Target, the Stage 0 sporulation protein A homolog from Eubacterium (possibly one domain of it): MLTIGICDDQVEIIDDLVERLENWAAIQGIPLQVRTYTRGLDLLEDYQGIDLLFLDMKMPGGDGGPIAREIKREDPLLPIVFITAFTQYMRMALDIHAFGFLDKPIAQKAIDDMMSDFLHYQGAQGGEALPFKTKDGLRMIYPKDILYFERQHRAIYLVMSAERFWINIPTLSAVMDQMADHGFYQIHRSYIISLKHIVRIQRETVLLENGTSLPLAKGRAAEFRQVYMGQMEKGW

Starting binder, a nanobody of 113 residues: QVQLQESGGGLVQPGGSLRLSCAASGTIFRFNIMGWYRQAPGKERELVASIIGSGLTFYAESVEGRFTISRDNVKNTLYLQMNSLKPEDTAMYYCRDHFYDSWGQGTQVTVSS

The predicted pose of the binder on its target:
Amino acid sequence: MLTIGICDDQVEIIDDLVERLENWAAIQGIPLQVRTYTRGLDLLEDYQGIDLLFLDMKMPGGDGGPIAREIKREDPLLPIVFITAFTQYMRMALDIHAFGFLDKPIAQKAIDDMMSDFLHYQGAQGGEALPFKTKDGLRMIYPKDILYFERQHRAIYLVMSAERFWINIPTLSAVMDQMADHGFYQIHRSYIISLKHIVRIQRETVLLENGTSLPLAKGRAAEFRQVYMGQMEKGW
Amino acid sequence: QVQLQESGGGLVQPGGSLRLSCAASGTIFRFNIMGWYRQAPGKERELVASIIGSGLTFYAESVEGRFTISRDNVKNTLYLQMNSLKPEDTAMYYCRDHFYDSWGQGTQVTVSS
Repeated sequence: MLTIGICDDQVEIIDDLVERLENWAAIQGIPLQVRTYTRGLDLLEDYQGIDLLFLDMKMPGGDGGPIAREIKREDPLLPIVFITAFTQYMRMALDIHAFGFLDKPIAQKAIDDMMSDFLHYQGAQGGEALPFKTKDGLRMIYPKDILYFERQHRAIYLVMSAERFWINIPTLSAVMDQMADHGFYQIHRSYIISLKHIVRIQRETVLLENGTSLPLAKGRAAEFRQVYMGQMEKGW
Repeated sequence: QVQLQESGGGLVQPGGSLRLSCAASGTIFRFNIMGWYRQAPGKERELVASIIGSGLTFYAESVEGRFTISRDNVKNTLYLQMNSLKPEDTAMYYCRDHFYDSWGQGTQVTVSS
């Protein structure tokens, strides 16, 4: 599921961009969800979980530059594409490290090319897909799509937002050896979680984006919090 | 990751011209901002010119009308055409990819009086 945000005070621009993105996604066979905002303040309250943000530089009630800067402070690697003519905003845009810029009116070819560049970027951020032996054969799975690994009895399960299945790996220690460089941490003797999908860390539990709450072992909690905060500061 | 390599610097007389090139290895995105910066001895690094993949350009006042920035997205190369060079243009010139915040090693431009 690719989640794209669009923030522009002109509904006509939003509708046009949604149509072009839907055309692109249909051709690529990619599941697409689009979140739309006509006000920057609404975006600031709701931008978590967006993979790519299209943002108008000039809006009533708040220019896009300050909004992007606030978002990039919290998520420095979130790809932001500015849409608007903007020579007067160039110096501000330089400080934000924008992924790209598009002129209005936005052509379908420009969207196709921008999304191709984004997919290359997203692939680099997620790394290569990793092979897992399953009951249905070999599956290639991107680390970014994994929520957690669970040991149940003598079996290890890989859990994604829509699927849970057995994998042919004998121990969670062996899973950690494979996944350590991909932003995973063992929070409990039975659980290894993705640091990228955490909603809330509590005293004895961790809440994930799919609503799952997993136990956090007392002896691991202090190190886990330091690891998590370190990753947040570096970006994902 | 992107690595940037500048070339084309050198010694030139006042009024002369040079063309700087910045070759990228790795992925350059067609729609990002790229730019040329310069740093003279004892001075702060300053923006000279910038370009986005749409072809919009920006120039420092001190070089407008004399310098032209361009990029070739097929060759992943950024250019700076410098005409009517003056002694005050003497500096180390750096290429920057703004999205990755990556810099080249620089190429020296010297305009002898």

The site ran from a hydrophobic patch of the target (Met90, Ala93, Leu94), through a loop and strand (Asp95 to Leu102), to a helix carrying Asp113, Asp117 and Tyr121. The nanobody's CDR1 loop lay against the strand and that helix, CDR2 covered Met90, and CDR3 met the loop. Numbering is sequential along each chain and follows no antibody scheme. Because the structures were computer models, every effect on binding described here is a prediction rather than a measurement.

The first trial combined Gly53→Ser and His98→Phe in the binder, and the variant was predicted to bind far more weakly than the starting design, which remained the baseline. Gly53 had made no lasting contact, while His98 had rested on target Leu94 and hydrogen-bonded through its backbone to target His97. The variant could not be placed reliably, so neither mutation could be singled out.

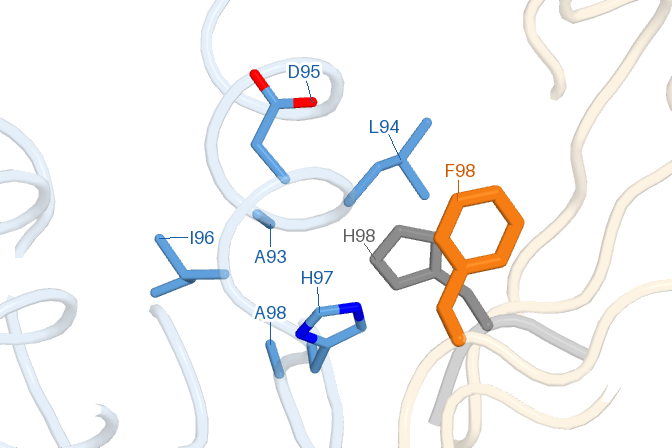
His98→Phe beside target Leu94 and His97, with the old side chain gray, the new one orange and target residues blue. Each close-up shows one of several predicted models, with close polar atoms joined by dashes; the description keeps to bonds found in a majority of the models.

With Ser50→Arg, predicted binding was again much weaker. The serine had only grazed target Met90, and no dependable pose emerged for the mutant. A long, positive side chain may have been a poor match for a greasy patch bordered by target Arg91.

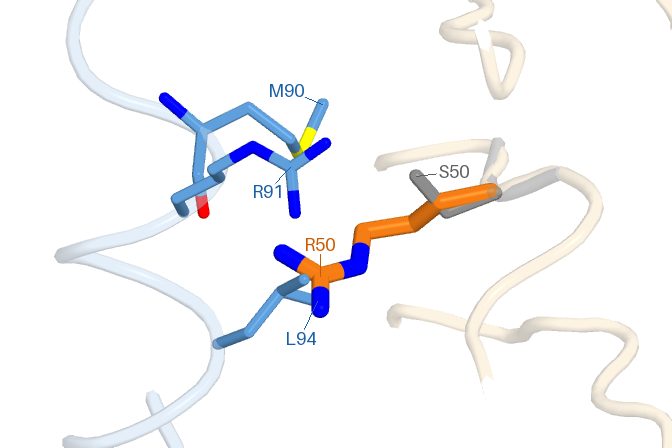
Ser50→Arg laid onto the earlier pose, near target Met90, Arg91 and Leu94.

His98→Asp left predicted binding about the same and was not kept. The aspartate preserved the backbone hydrogen bond to target His97 and added a bond to that residue's main chain. However, it gave up the packing on target Leu94 and sat near the like charge of target Asp95, so gains and losses may have cancelled.

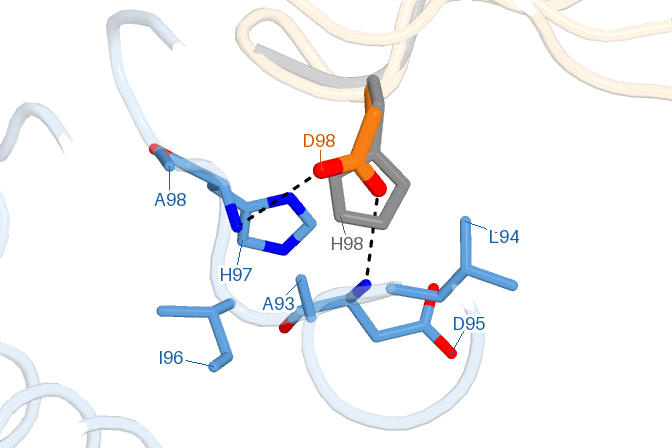
His98→Asp among target Leu94, Asp95 and His97.

The fourth trial, Arg30→Gly, gave a design predicted to bind more weakly. Arg30 had formed salt bridges with target Asp113 and Asp117 and a hydrogen bond to the Asp113 backbone. The mutant's position was uncertain, but glycine has no side chain to pair with those acids, and it may also have loosened CDR1.

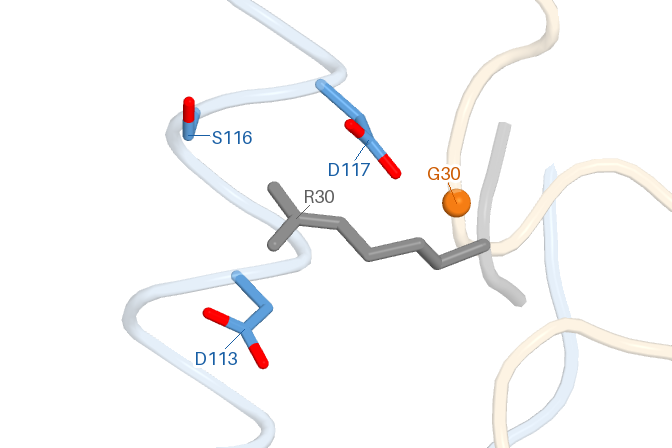
Arg30→Gly facing target Asp113, Ser116 and Asp117.

Pairing Phe58→Tyr with His98→Phe made little difference to predicted binding, and the baseline stood. Position 58 traded packing on target Met90 and Arg91 for a hydrogen bond to Arg91, while Phe98 reproduced the histidine's contacts. Since Phe98 was tolerated here, Gly53→Ser became the likelier cause of the first trial's loss, though it was never tested alone.

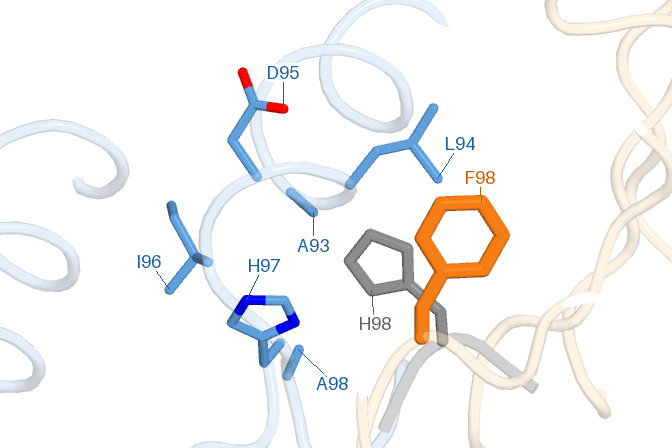
His98→Phe alongside target residues Ala93 to Ala98.

Next came Thr57→Ser with His98→Leu, a variant predicted to bind far more weakly. Thr57 had no steady partner on the target, whereas His98 had touched target Leu94 and His97. Leucine may have fitted that loop poorly, but with paired mutations and no trustworthy pose, the cause stayed open.

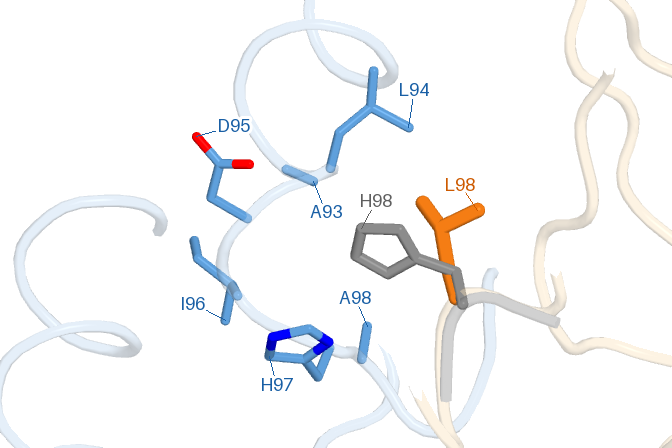
His98→Leu near target Leu94, Asp95 and His97.

The seventh trial joined Phe29→Tyr to Ser50→Phe. This design was predicted to bind more tightly and became the baseline. Tyr29 kept the packing on target Phe99, Asp117 and Tyr121 and added hydrogen bonds to His120 and the Tyr121 backbone. Phe50 lay against target Met90, Arg91 and Leu94, plausibly burying nonpolar surface that serine had left open.

The pose also shifted. Binder Arg96 gained a salt bridge to target Asp95, while Arg30 lost its bond to the target Asp113 backbone, and binder Ile33 and Phe58 slipped off target Ala93 and Met90, respectively. The gain could not be assigned to either mutation alone.

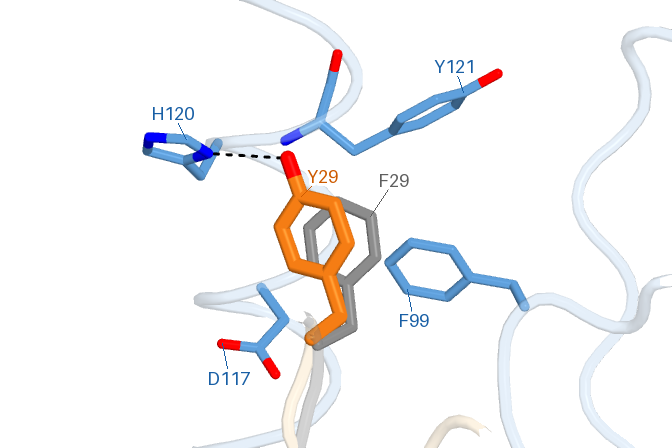
Phe29→Tyr with target Phe99, Asp117, His120 and Tyr121.

Against that baseline, Arg30→Met with Leu56→Ile was predicted to bind much more weakly. The uncharged methionine lost the salt bridges and merely brushed target Asp117, while position 56 moved from target Thr87 to Met90. The binder shifted too, costing Tyr29 its hydrogen bonds and its contact with target Phe99. Given the earlier glycine result, losing the arginine was the likelier cause.

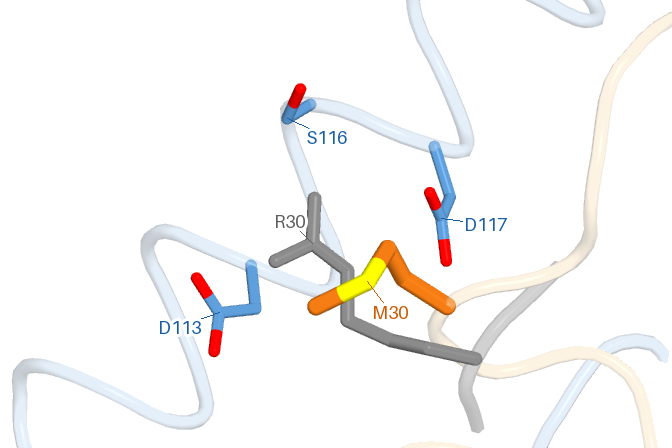
Arg30→Met opposite target Asp113 and Asp117.

Arg30→Lys and Asp101→Tyr together also made predicted binding far weaker. Arg30 had bridged the target's helix aspartates, and binder Asp101 had leaned on target His97; the new contacts could not be modeled with confidence. Lysine kept the charge, so arginine's shape and hydrogen bonding may have mattered, or the bulky tyrosine may have been at fault.

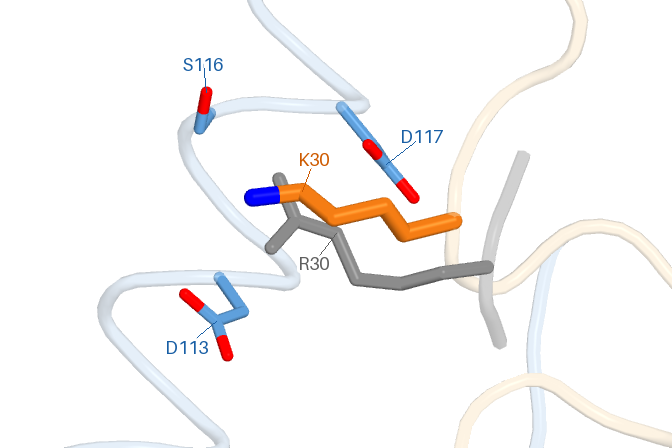
Arg30→Lys beside target Asp113, Ser116 and Asp117.

In the tenth trial, the binder carrying Phe99→His was predicted to bind far more weakly. Its phenylalanine had nestled against the target's Ala98, Phe99 and Tyr121. No reliable pose was found with histidine, whose smaller, more polar ring probably suited this aromatic cluster less well.

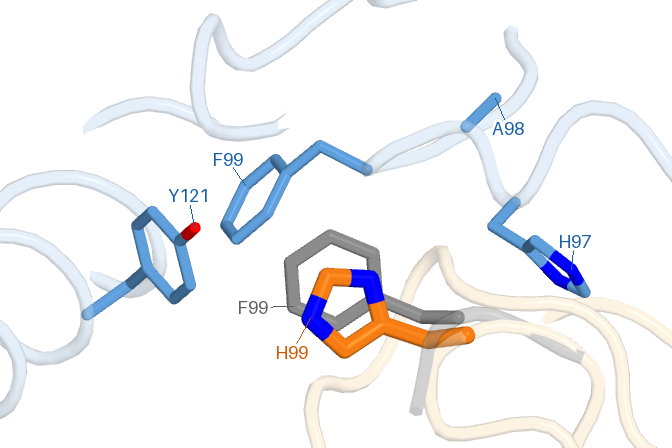
Binder Phe99→His among target Ala98, Phe99 and Tyr121.

Phe31→Tyr was predicted to bind about as tightly as the baseline and was set aside. The main-chain hydrogen bond with target Phe101 survived, as did packing on target Leu102, Ala110 and Met114. The ring lost contact with target Asp113, while binder Arg30 regained its bond to that residue's backbone. The added hydroxyl seemed tolerated but unhelpful.

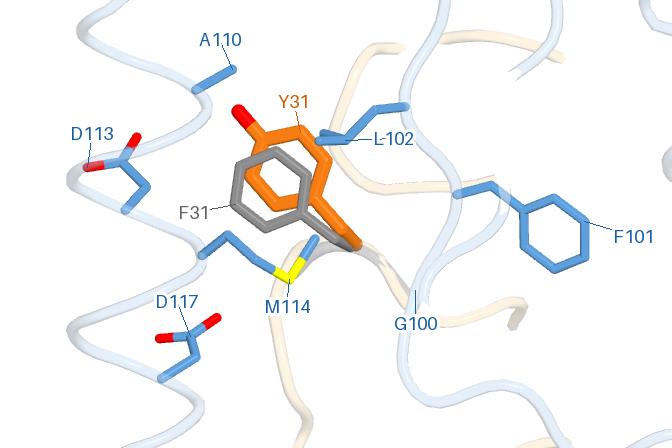
Phe31→Tyr against target Phe101, Leu102, Ala110 and Met114.

When Thr57→Ser was combined with His98→Asp, the design was predicted to bind more tightly, and both mutations were carried forward. Position 57 still made no steady contact. Asp98 gave up the histidine's contacts with target Leu94 but hydrogen-bonded to the backbone of target Asp95 and His97, despite the nearby negative charge. His98→Asp alone had been neutral in the starting design, so the gain may have depended on the shifted pose or on Ser57. A mutation's value need not carry over from one background to another.

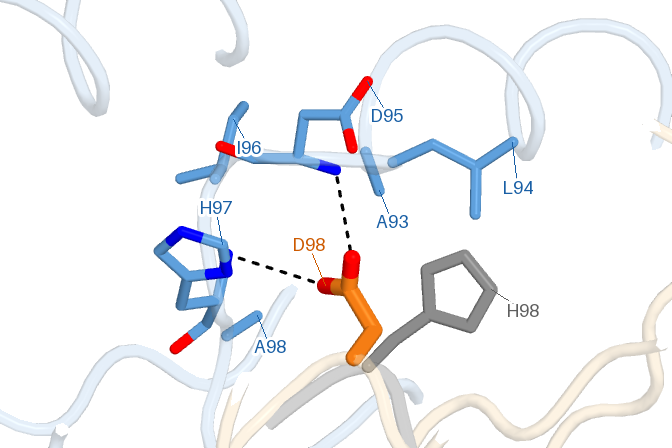
His98→Asp next to target Leu94, Asp95 and His97.

Tyr29→Leu followed, and it tightened predicted binding enough to set a new baseline. Leucine kept only the packing on target Phe99, shedding the tyrosine's contacts along the helix. Elsewhere, binder Ser54 gained a hydrogen bond to target Asp103 as binder Leu56 lost contact with it. These changes did not clearly explain the gain, but they suggested that Tyr29's hydrogen bonds had been dispensable.

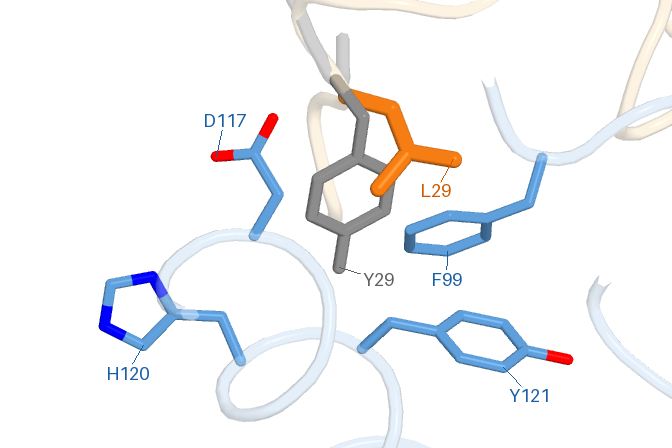
Tyr29→Leu near target Phe99, Asp117, His120 and Tyr121.

The Tyr100→Leu variant was predicted to bind much more weakly. Leucine settled onto target Tyr121, which the tyrosine had scarcely reached, and binder Leu29, Ile33 and Asp98 picked up packing as well. Yet target Phe101 lost its main-chain bond with binder Phe31 and its contact with Ile33, and binder Arg96 lost its salt bridge. Those distant losses probably outweighed the added packing.

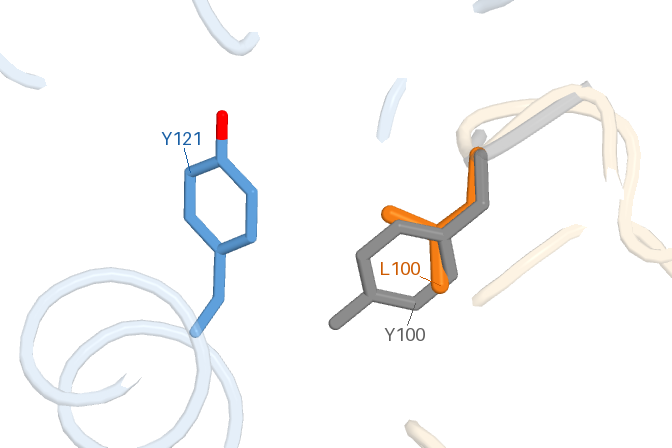
Tyr100→Leu beside target Tyr121, with the old binder laid onto the new pose.

With Ile28→Val, the nanobody was predicted to bind more tightly, and the mutation was kept. Neither side chain touched the target consistently, and binder Ser54 lost its hydrogen bond to target Asp103. The contacts did not account for this result.

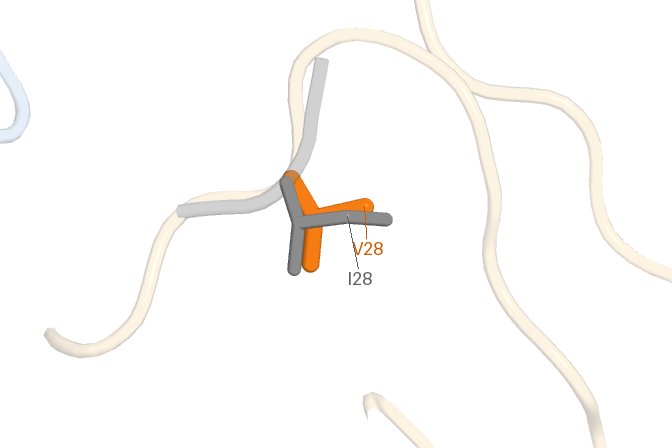
Ile28→Val, with no target residue close enough to be drawn.

That design was the best overall: QVQLQESGGGLVQPGGSLRLSCAASGTVLRFNIMGWYRQAPGKERELVAFIIGSGLSFYAESVEGRFTISRDNVKNTLYLQMNSLKPEDTAMYYCRDDFYDSWGQGTQVTVSS

It carried Ile28→Val, Phe29→Leu, Ser50→Phe, Thr57→Ser and His98→Asp. Its interface was modeled with confidence, and it was predicted to bind far more tightly than the starting nanobody.

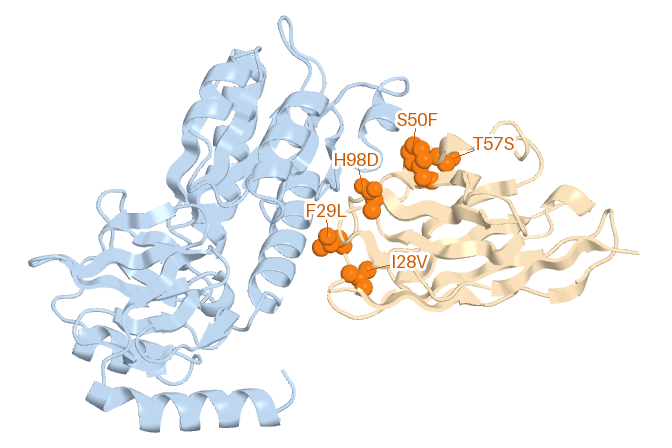
The final complex, with the target pale blue, the binder pale orange and side chains that differ from the start as orange spheres.

Taken together, the predictions favored a hydrophobic face made of binder Ile33, Phe50, Ile52 and Leu56 over the target's Met90, Leu94 and Phe101 region. They favored an aromatic residue at binder position 31, its backbone paired with target Phe101, and phenylalanine at 99 against the target's Phe99 and Tyr121. Leucine was preferred to tyrosine at 29. The favored polar anchors were binder Arg30 at the acidic helix and Arg96 at target Asp95, with Asp98, accompanied by Ser57, bonding to the target loop's backbone.

The predictions argued against replacing binder Arg30, and against arginine at 50, histidine at 99 or leucine at 100. Ser53, Leu98 and Tyr101 remained suspect, having appeared only in paired mutations. Extra contacts at a mutated position were a poor guide on their own, so each change was best judged across the whole modeled interface.